# Mutating an antibody Fv against a Burkholderiaceae transcriptional regulator

The target is a transcriptional regulator from Burkholderiaceae: MNTLPQLSPFETLCLAVSLCDSQADFARRVGVSPQAVSNWIKRDRRTPVEACPFVERAVADPRVVCETLRPDYQGWAVLRRRLLRCDESPPREKGMAA

The starting Fv, numbered sequentially along each chain: VH: EVQLQQSGPELVKPGASVKMSCKASGYSFDNNVIHWNKQSHGKSLEWIGYILTDTGITGYNHKFKGKATLTVDKSSSTAYMDVRTLTSEDSAVYYCGRTKLGSPSYWGQGTTLTVSS VL: DVLMTQTPLSLPVSLGDQASISCRSSQTFVYSNGNSFIEWYLQKPGQSPKLLIYKVSNRASGVPDRFSGSGSGTDFTLKISRVEAEDLGVYYCFQIIPYQSTFGGGTKLEIK

The predicted pose of the binder on its target:
């Protein structure tokens, strides 16, 4: 049986951060400010949609992917292609992504 | 020196439960993923699950859901695994380990569990 | 359930030989970003396993460059370019899979 309970968006974000050396290291790997990460954890309790492809790329674990970070969003095929071209950077803002 | 020190060997009867420990020293316990693995004598390893030390969030191999329970105590920098309803198939060496990107992986020395009638 | 099959089960070598260990997954787990999440471990007698390779081909910290990993899809390989005495032991592949991460059965690298 492969239909086990999924991690919540918050739990997935916590796993992603815990796989990195620190919250600051996670922010650096994703290309966002430490304050943005703090706001995701403390205020939003989820990852912004447009940051998810960068989190997925930055963290080497299949349990942390766009679909687990934000299961409420369904445009990943298009969004990954648009955001993960080789010269694009992740969104940058305090505590919120677009 | 970074260490994961595991509790000593256990000899228990079928049907009982056991709780084993994994104590971290030489580094901060915070912001870690602790994994648990089982190795039956002369056999390969099986992944049991993980626990996040900051939050207590767990993820289990579906084969061990309901069999093993992972917890942490941040004040003592210790992770625990409780294995319930023991049978002879649970006899194994159990390892805890931590993983992080950009850092070495560390494993404990293992806890030997023997389930015998 | 996923099965990770390693070949050979035993690999006798002379020191200085090249060694090659194969790992095959019974199912394909390639994610939308093209990645596979295969690790390789070495367990020496009386010791806990040590990570050698992660994400198919990346060497873990402190692992000599004579170790290399490769592969895609269902087929993965660990190579040791020049076997040294400290490389002897049992090698395991491991695939990270949500809810059912799975080890291979092991390959014993030993002296002829």
């Amino acid at each position: 049986m492969n239909t086990l309970p999924q991690l919540s968006p918050f739990e997935t974000l916590c796993l992603a951060v815990s796989l990195c050396d620190s919250q600051a290291d996670f922010a650096r790997r994703v290309g966002v400010s430490p304050q943005a990460v703090s706001n995701w954890i403390k205020r939003d309790r989820r990852t912004p949609v447009e940051a998810c492809p960068f989190v997925e790329r930055a963290v080497a674990d299949p349990r942390v992917v766009c679909e687990t970070l934000r299961p409420d969003y369904q445009g990943w095929a298009v969004l990954r292609r648009r955001l993960l071209r080789c010269d694009e950077s992740p969104p940058r803002e305090k505590g919120m992504a677009a | 020196e970074v260490q994961l020190q595991q509790s000593g060997p256990e000899l228990v009867k079928p049907g009982a439960s056991v709780k084993m420990s994994c104590k971290a020293s030489g580094y901060s316990f915070d912001n870690n993923v602790i994994h648990w693995n089982k190795q039956s004598h002369g056999k390969s390893l099986e992944w049991i699950g993980y626990i996040l030390t900051d939050t207590g969030i767990t993820g289990y191999n579906h084969k061990f859901k309901g069999k093993a329970t992972l917890t942490v105590d941040k004040s003592s920098s210790t992770a625990y695994m409780d294995v319930r309803t023991l049978t002879s198939e649970d006899s194994a060496v159990y390892y805890c380990g931590r993983t992080k990107l950009g850092s070495p992986s560390y494993w404990g020395q293992g806890t030997t569990l023997t389930v015998s009638s | 359930d996923v099965l990770m099959t390693q070949t050979p089960l035993s690999l006798p070598v002379s020191l200085g030989d090249q060694a090659s260990i194969s790992c095959r997954s019974s199912q394909t787990f390639v994610y939308s970003n093209g990645n596979s999440f295969i690790e390789w471990y070495l367990q020496k007698p009386g010791q806990s396993p040590k990570l050698l390779i992660y994400k198919v081909s990346n060497r873990a910290s402190g692992v000599p460059d004579r170790f290399s990993g490769s592969g895609s899809g269902t087929d993965f390989t660990l190579k040791i370019s020049r076997v040294e005495a400290e490389d002897l032991g049992v090698y395991y592949c491991f695939q990270i899979i949500p809810y059912q991460s799975t080890f291979g059965g092991g390959t014993k690298l030993e002296i002829k």

All structures and binding changes here are computed predictions, and none has been checked by measurement.

## Heavy CDR3 and the light-chain loops

The first candidate has lysine in place of heavy Pro104, a CDR3 residue with no lasting target contact. It ranks better than the starting Fv and becomes the reference, the design that later candidates build on and are compared with. The lysine forms a salt bridge with target Asp21, which probably explains the gain.

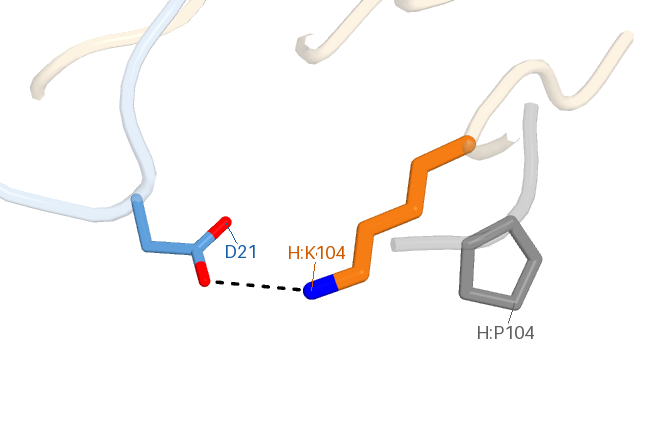
Lysine (orange) in place of heavy Pro104 (gray), with target Asp21 (blue). These views use one predicted model apiece and draw its polar contacts as dashes; the text follows the consensus of the predictions, so the two can differ.

Next comes arginine in place of light Ile96, which rests against target Pro62. Predicted affinity falls sharply. The arginine keeps that contact and pairs with target Asp61, but also sits near target Arg63. In these surroundings, accommodating a long, positive side chain may cost more than the salt bridge returns.

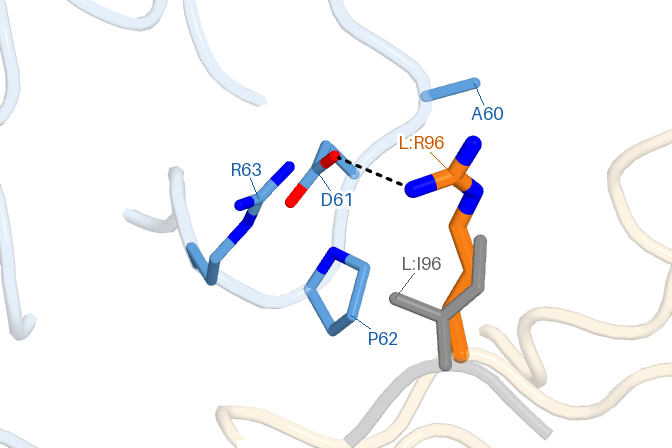
Arginine in place of light Ile96, with target Asp61, Pro62 and Arg63.

Three mutations arrive together: aspartate in place of heavy Asn31, phenylalanine in place of light Tyr31 and threonine in place of light Ser32. On the target, the asparagine hydrogen-bonds to the backbone of Val17 and Cys20, the tyrosine touches Pro62, and the serine hydrogen-bonds to Arg80. The candidate ranks far worse. It cannot be placed reliably on the target, so there are no contacts to show which mutation is responsible.

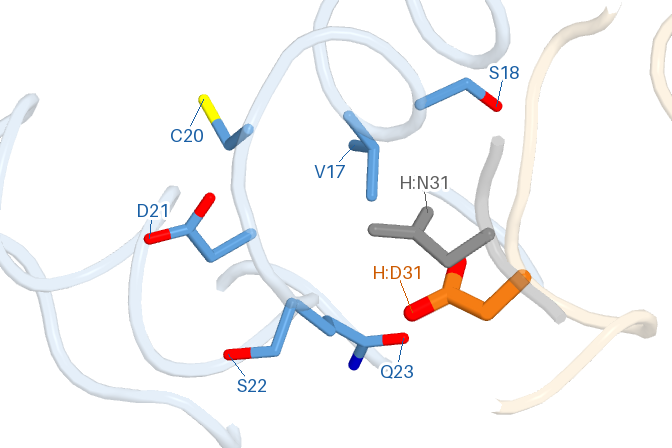
Aspartate in place of heavy Asn31, overlaid on the reference pose near target Val17, Cys20 and Asp21.

Isoleucine in place of light Ser32 changes only the residue bonded to target Arg80. The modelled interaction gets much weaker. Isoleucine merely grazes that arginine, the pose shifts, and heavy Tyr50 loses contact with target Arg63. A small, polar side chain seems to suit this spot better than a branched hydrocarbon.

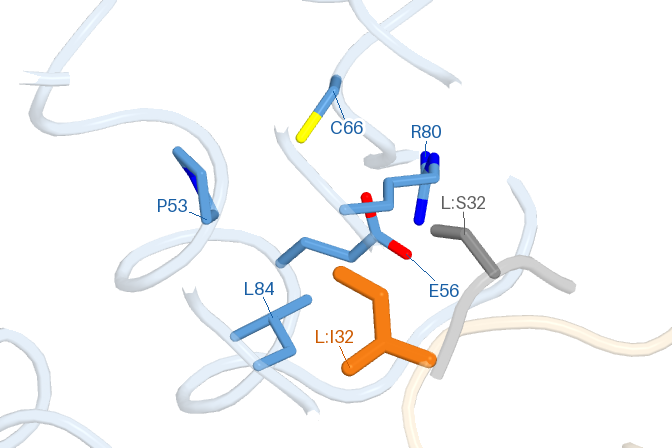
Isoleucine in place of light Ser32 near target Glu56 and Arg80, with the reference overlaid on the new pose.

Another candidate combines aspartate in place of heavy His35, valine in place of heavy Ile57 and tryptophan in place of light Phe37. On the target, the histidine skims Arg63, the isoleucine meets Glu11 and Cys14, and the phenylalanine covers Ala60 through Pro62. Predicted affinity holds about level, and the reference stays. Aspartate finds no stable partner and valine keeps only target Glu11, while tryptophan covers the same stretch as before, suggesting that either ring can serve.

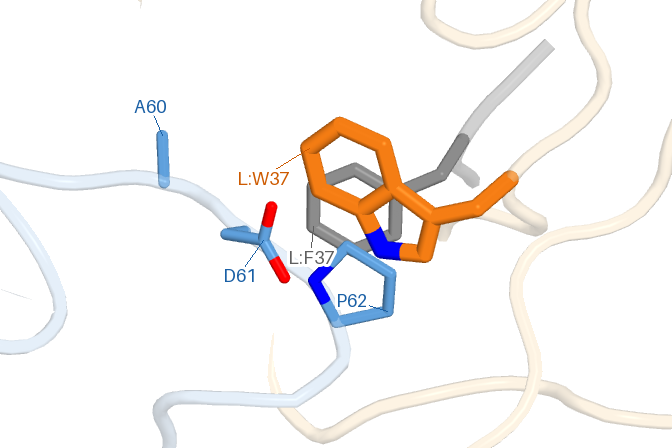
Tryptophan in place of light Phe37, with target Ala60, Asp61 and Pro62.

## Light CDR3 and target Asp61 to Arg63

Here the mutations are arginine in place of light Ile96, glycine in place of light Ile97 and aspartate in place of light Ser101. Of the old residues, only light Ile96 has a consistent partner, target Pro62. The modelled interaction gets stronger, and this candidate becomes the reference.

Light Arg96 bridges to target Asp61 while still touching Pro62. Target Arg63 now has a hydrogen bond to the backbone of light Gly97 and a salt bridge to light Asp101. Since the arginine alone ranks far worse, one or both companions probably make it workable, perhaps by balancing charge or letting the loop adjust.

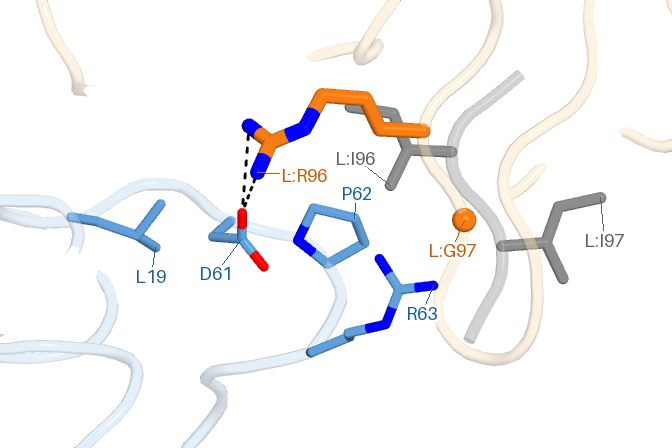
Arginine and glycine in place of light Ile96 and Ile97, with target Asp61, Pro62 and Arg63.

On that background come serine in place of light Tyr31, isoleucine in place of light Arg96 and asparagine in place of light Gly97. Between them, the old residues engage target Asp61, Pro62 and Arg63. The combination is predicted to impair binding. Serine makes no regular contact, isoleucine keeps target Pro62 without the salt bridge, and asparagine loses the backbone hydrogen bond. Any of these losses could contribute.

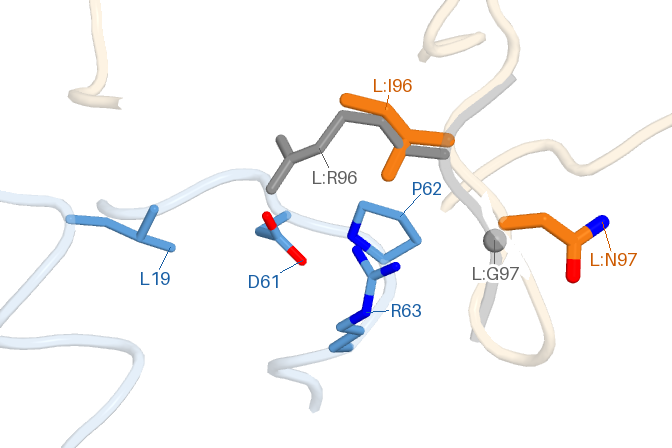
Isoleucine and asparagine in place of light Arg96 and Gly97, with target Asp61, Pro62 and Arg63.

With isoleucine in place of light Tyr99, which lies against target Pro5, the ranking is essentially unchanged, and the mutation is not kept. The isoleucine's backbone hydrogen-bonds to target Arg63, possibly making up for the lost proline contact.

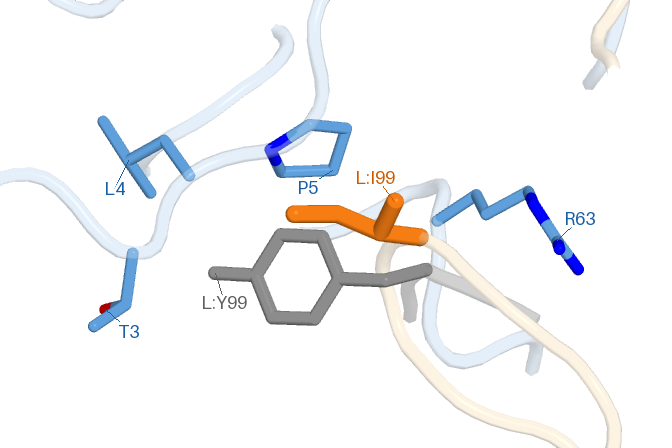
Isoleucine in place of light Tyr99, with target Leu4, Pro5 and Arg63.

## Heavy CDR3 and target Ser18 to Asp21

Aspartate in place of heavy Ser103 alters a residue with no persistent target contact in the reference. Predicted affinity hardly moves, so serine stays. The aspartate finds no partner either. Light Arg96 also comes close to target Arg63 here, which suggests that this proximity alone need not be costly.

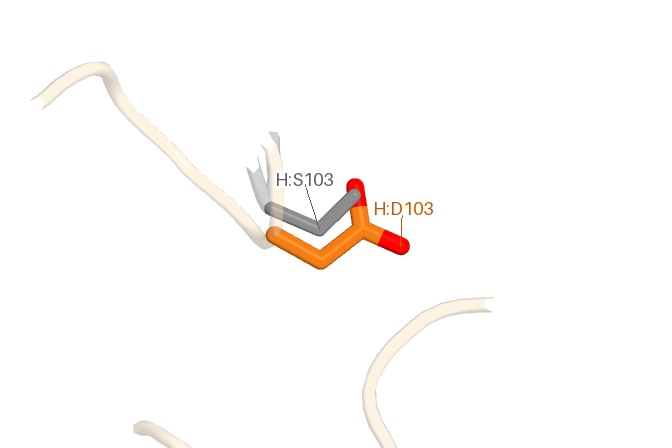
Aspartate in place of heavy Ser103, with no target residue near enough to show.

The next candidate has glycine in place of heavy Leu101, tyrosine in place of light Pro98 and asparagine in place of light Gln100. On the target, the leucine nestles among Leu19, Arg29 and Val59 and bonds backbone to backbone with Leu19. The proline touches target Pro62, and the glutamine brushes target Arg63. It ranks worse.

Glycine keeps the backbone bond but loses the packing, and heavy Lys104 loses its salt bridge. Tyrosine reaches target Gln6, Leu7, Arg63 and Thr68, while asparagine remains peripheral. The heavy-chain losses may outweigh the new contacts, though the mutations cannot be judged separately.

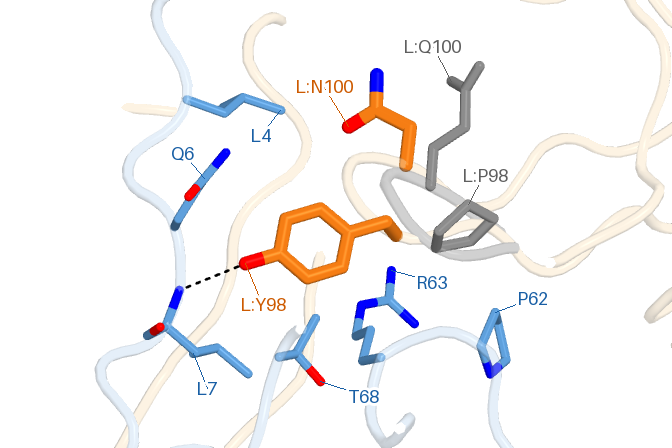
Tyrosine and asparagine in place of light Pro98 and Gln100, with target Gln6, Leu7, Arg63 and Thr68.

Isoleucine in place of heavy Leu101 changes the shape presented to target Leu19, Arg29 and Val59. The modelled interaction is about as strong as before, and leucine is retained. All of the position's contacts survive, so the site appears tolerant of where the side chain branches.

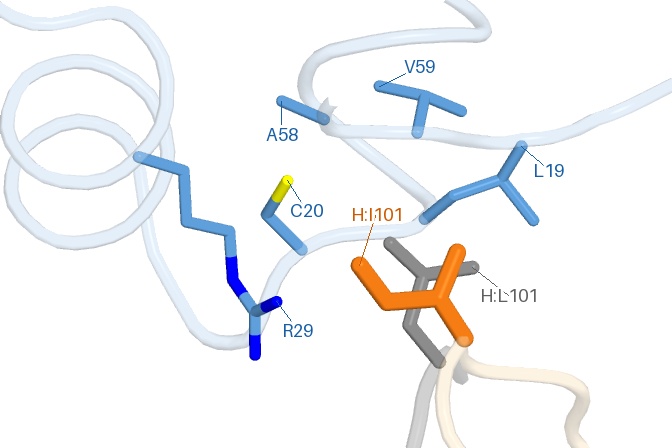
Isoleucine in place of heavy Leu101, with target Leu19, Arg29 and Val59.

## Heavy CDR2 and the surrounding loops

Now take isoleucine in place of heavy Leu52, serine in place of heavy Lys100 and lysine in place of light Pro98. On the target, the leucine covers Cys14 and Leu15, and the proline meets Pro62. The original lysine lies along target Leu19 and Cys20, hydrogen-bonding to the backbone of Ser18 and Cys20. Predicted affinity falls steeply.

Isoleucine keeps only target Leu15, serine trades the old contacts for a hydrogen bond to target Asp21, and the new lysine still reaches target Pro62. A looser hold on the helix around target Cys14 and on its end is a plausible cause.

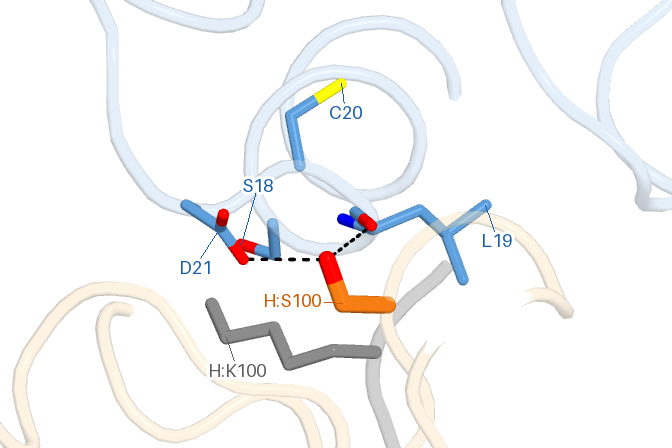
Serine in place of heavy Lys100, with target Ser18, Leu19, Cys20 and Asp21.

Valine in place of heavy Tyr50 replaces a ring that leans on target Arg63. This mutation is predicted to impair binding severely. Valine makes no sustained target contact, most likely because it is too short to fill the space the ring occupied.

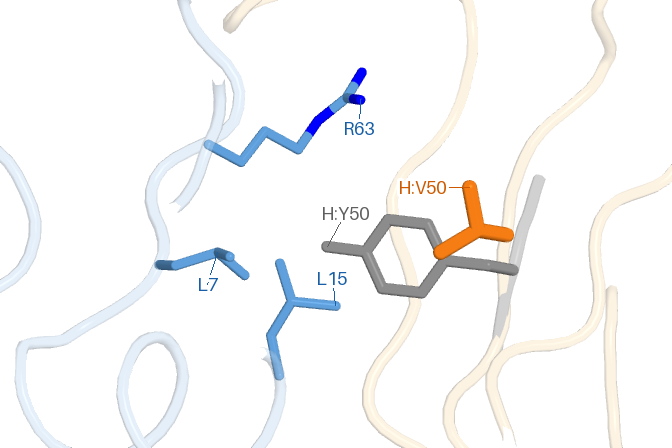
Valine in place of heavy Tyr50, with target Leu7, Leu15 and Arg63.

A further candidate carries leucine in place of heavy Asn32, glutamate in place of heavy Leu101 and tryptophan in place of light Asn33. The asparagines only skim target Ser18 and Glu56, respectively, while the old leucine sits among target Leu19, Arg29 and Val59. It ranks about level with the reference and is not adopted.

Glutamate gives up the packing and backbone bond for a salt bridge to target Arg29, close to the like charge of target Asp21. Tryptophan engages target Glu56, Arg57 and Leu84, and the new leucine stays marginal. Gains and losses may cancel.

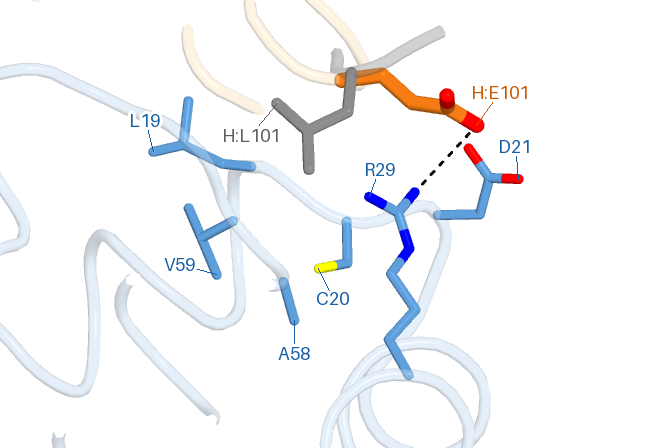
Glutamate in place of heavy Leu101, with target Leu19, Asp21 and Arg29.

Glycine in place of heavy Leu52 comes with tryptophan in place of light Phe37 and isoleucine in place of light Tyr99. The old target partners are, in turn, Cys14 and Leu15, Ala60 through Pro62, and Pro5. The modelled interaction gets weaker. Glycine loses touch with the helix, while tryptophan keeps its patch and isoleucine reaches target Thr3 through Pro5 and Arg63. Both light-chain mutations have appeared in neutral candidates, making glycine the likeliest cause, although it is not tested alone.

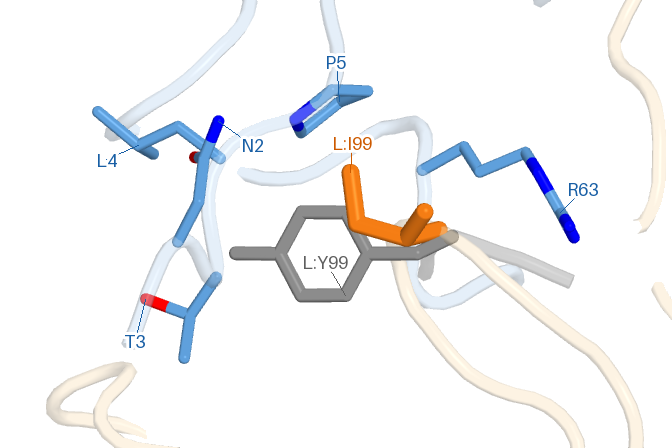
Isoleucine in place of light Tyr99, with target Thr3, Leu4, Pro5 and Arg63.

Then come histidine in place of heavy Leu52, asparagine in place of heavy Ile57 and tyrosine in place of light Asp101. The heavy-chain pair covers target Glu11, Cys14 and Leu15, and the aspartate pairs with target Arg63. This candidate ranks much worse. The new residues hydrogen-bond to target Cys14, Glu11 and Asp61, respectively, but the pose shifts, the salt bridge disappears, and heavy Val33 leaves target Ser18 and Leu19. The added hydrogen bonds apparently cannot replace the lost packing and charge pairing.

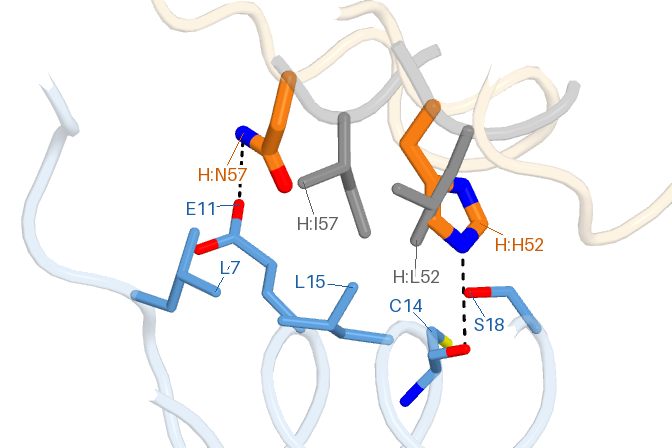
Histidine and asparagine in place of heavy Leu52 and Ile57, with target Glu11, Cys14 and Leu15.

Valine in place of heavy Leu101 shortens the side chain facing target Leu19, Arg29 and Val59. No appreciable change in binding is predicted, and the reference stands. Valine preserves both the packing and the backbone bond, so a smaller aliphatic residue seems sufficient.

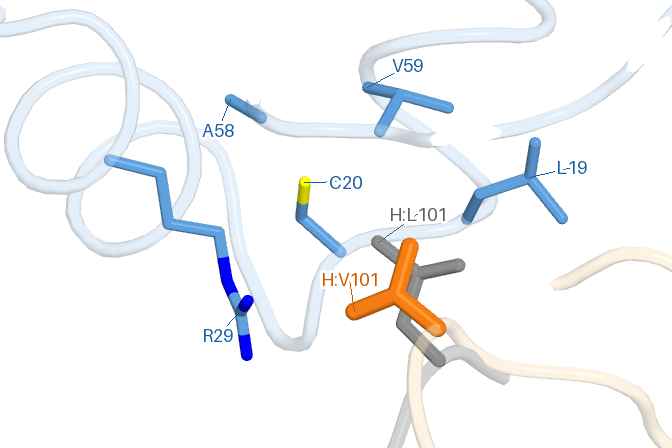
Valine in place of heavy Leu101, with target Leu19, Arg29 and Val59.

Phenylalanine in place of heavy Leu52 puts a ring where leucine meets target Cys14 and Leu15. Predicted affinity falls a long way. The ring keeps only target Leu15, heavy Val33 loses target Ser18 and Leu19, and heavy Asn31 loses its bond to target Cys20. The extra bulk probably keeps neighbouring residues from seating against the helix.

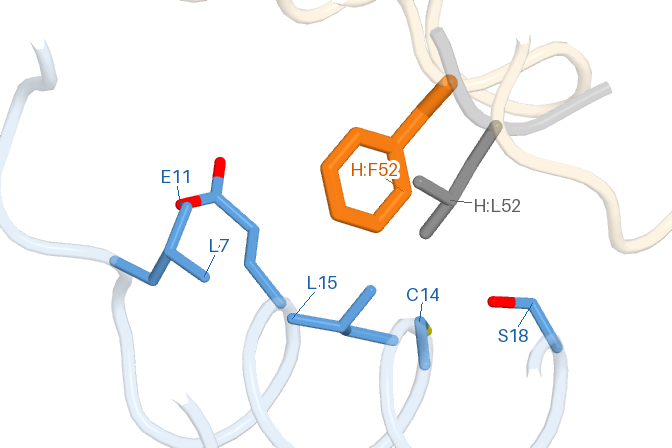
Phenylalanine in place of heavy Leu52, with target Cys14, Leu15 and Ser18.

## The whole interface

The best design carries lysine in place of heavy Pro104, arginine in place of light Ile96, glycine in place of light Ile97 and aspartate in place of light Ser101. It ranks far better than the starting Fv, and its interface is predicted with confidence.

Its sequence: VH: EVQLQQSGPELVKPGASVKMSCKASGYSFDNNVIHWNKQSHGKSLEWIGYILTDTGITGYNHKFKGKATLTVDKSSSTAYMDVRTLTSEDSAVYYCGRTKLGSKSYWGQGTTLTVSS VL: DVLMTQTPLSLPVSLGDQASISCRSSQTFVYSNGNSFIEWYLQKPGQSPKLLIYKVSNRASGVPDRFSGSGSGTDFTLKISRVEAEDLGVYYCFQRGPYQDTFGGGTKLEIK

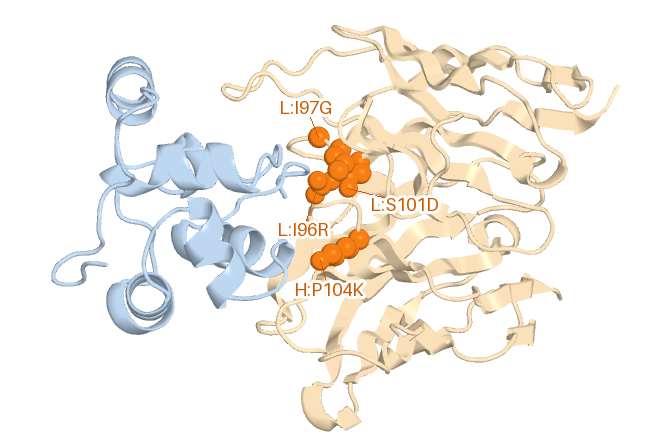
The final complex, with the target pale blue, the binder pale orange and the mutated side chains as orange spheres.

At target Asp61 to Arg63, the predictions favor complementary charges introduced as a set: light Arg96 and Asp101, together with light Gly97. Aromatic residues surround this loop, with light Tyr31 and Phe37 on target Pro62 and heavy Tyr50 on target Arg63. Near target Glu56 and Arg80, small, polar light Ser32 is preferred.

Along target Glu11 to Leu19, they favor modestly sized aliphatic side chains at heavy Val33, Leu52 and Ile57. At the end of that helix, heavy Asn31 and Lys100 hydrogen-bond to the target backbone, and heavy Lys104 supplies a positive charge for target Asp21. Leucine, isoleucine and valine serve about equally at heavy position 101, and light Tyr99 and heavy Ser103 each tolerate the replacement tried.

The predictions disfavor light Arg96 without its companions, isoleucine at light position 32 and shrinking heavy Tyr50 to valine. They also favor leaving heavy Leu52 alone, since every candidate that changes it ranks worse, even when new contacts appear elsewhere.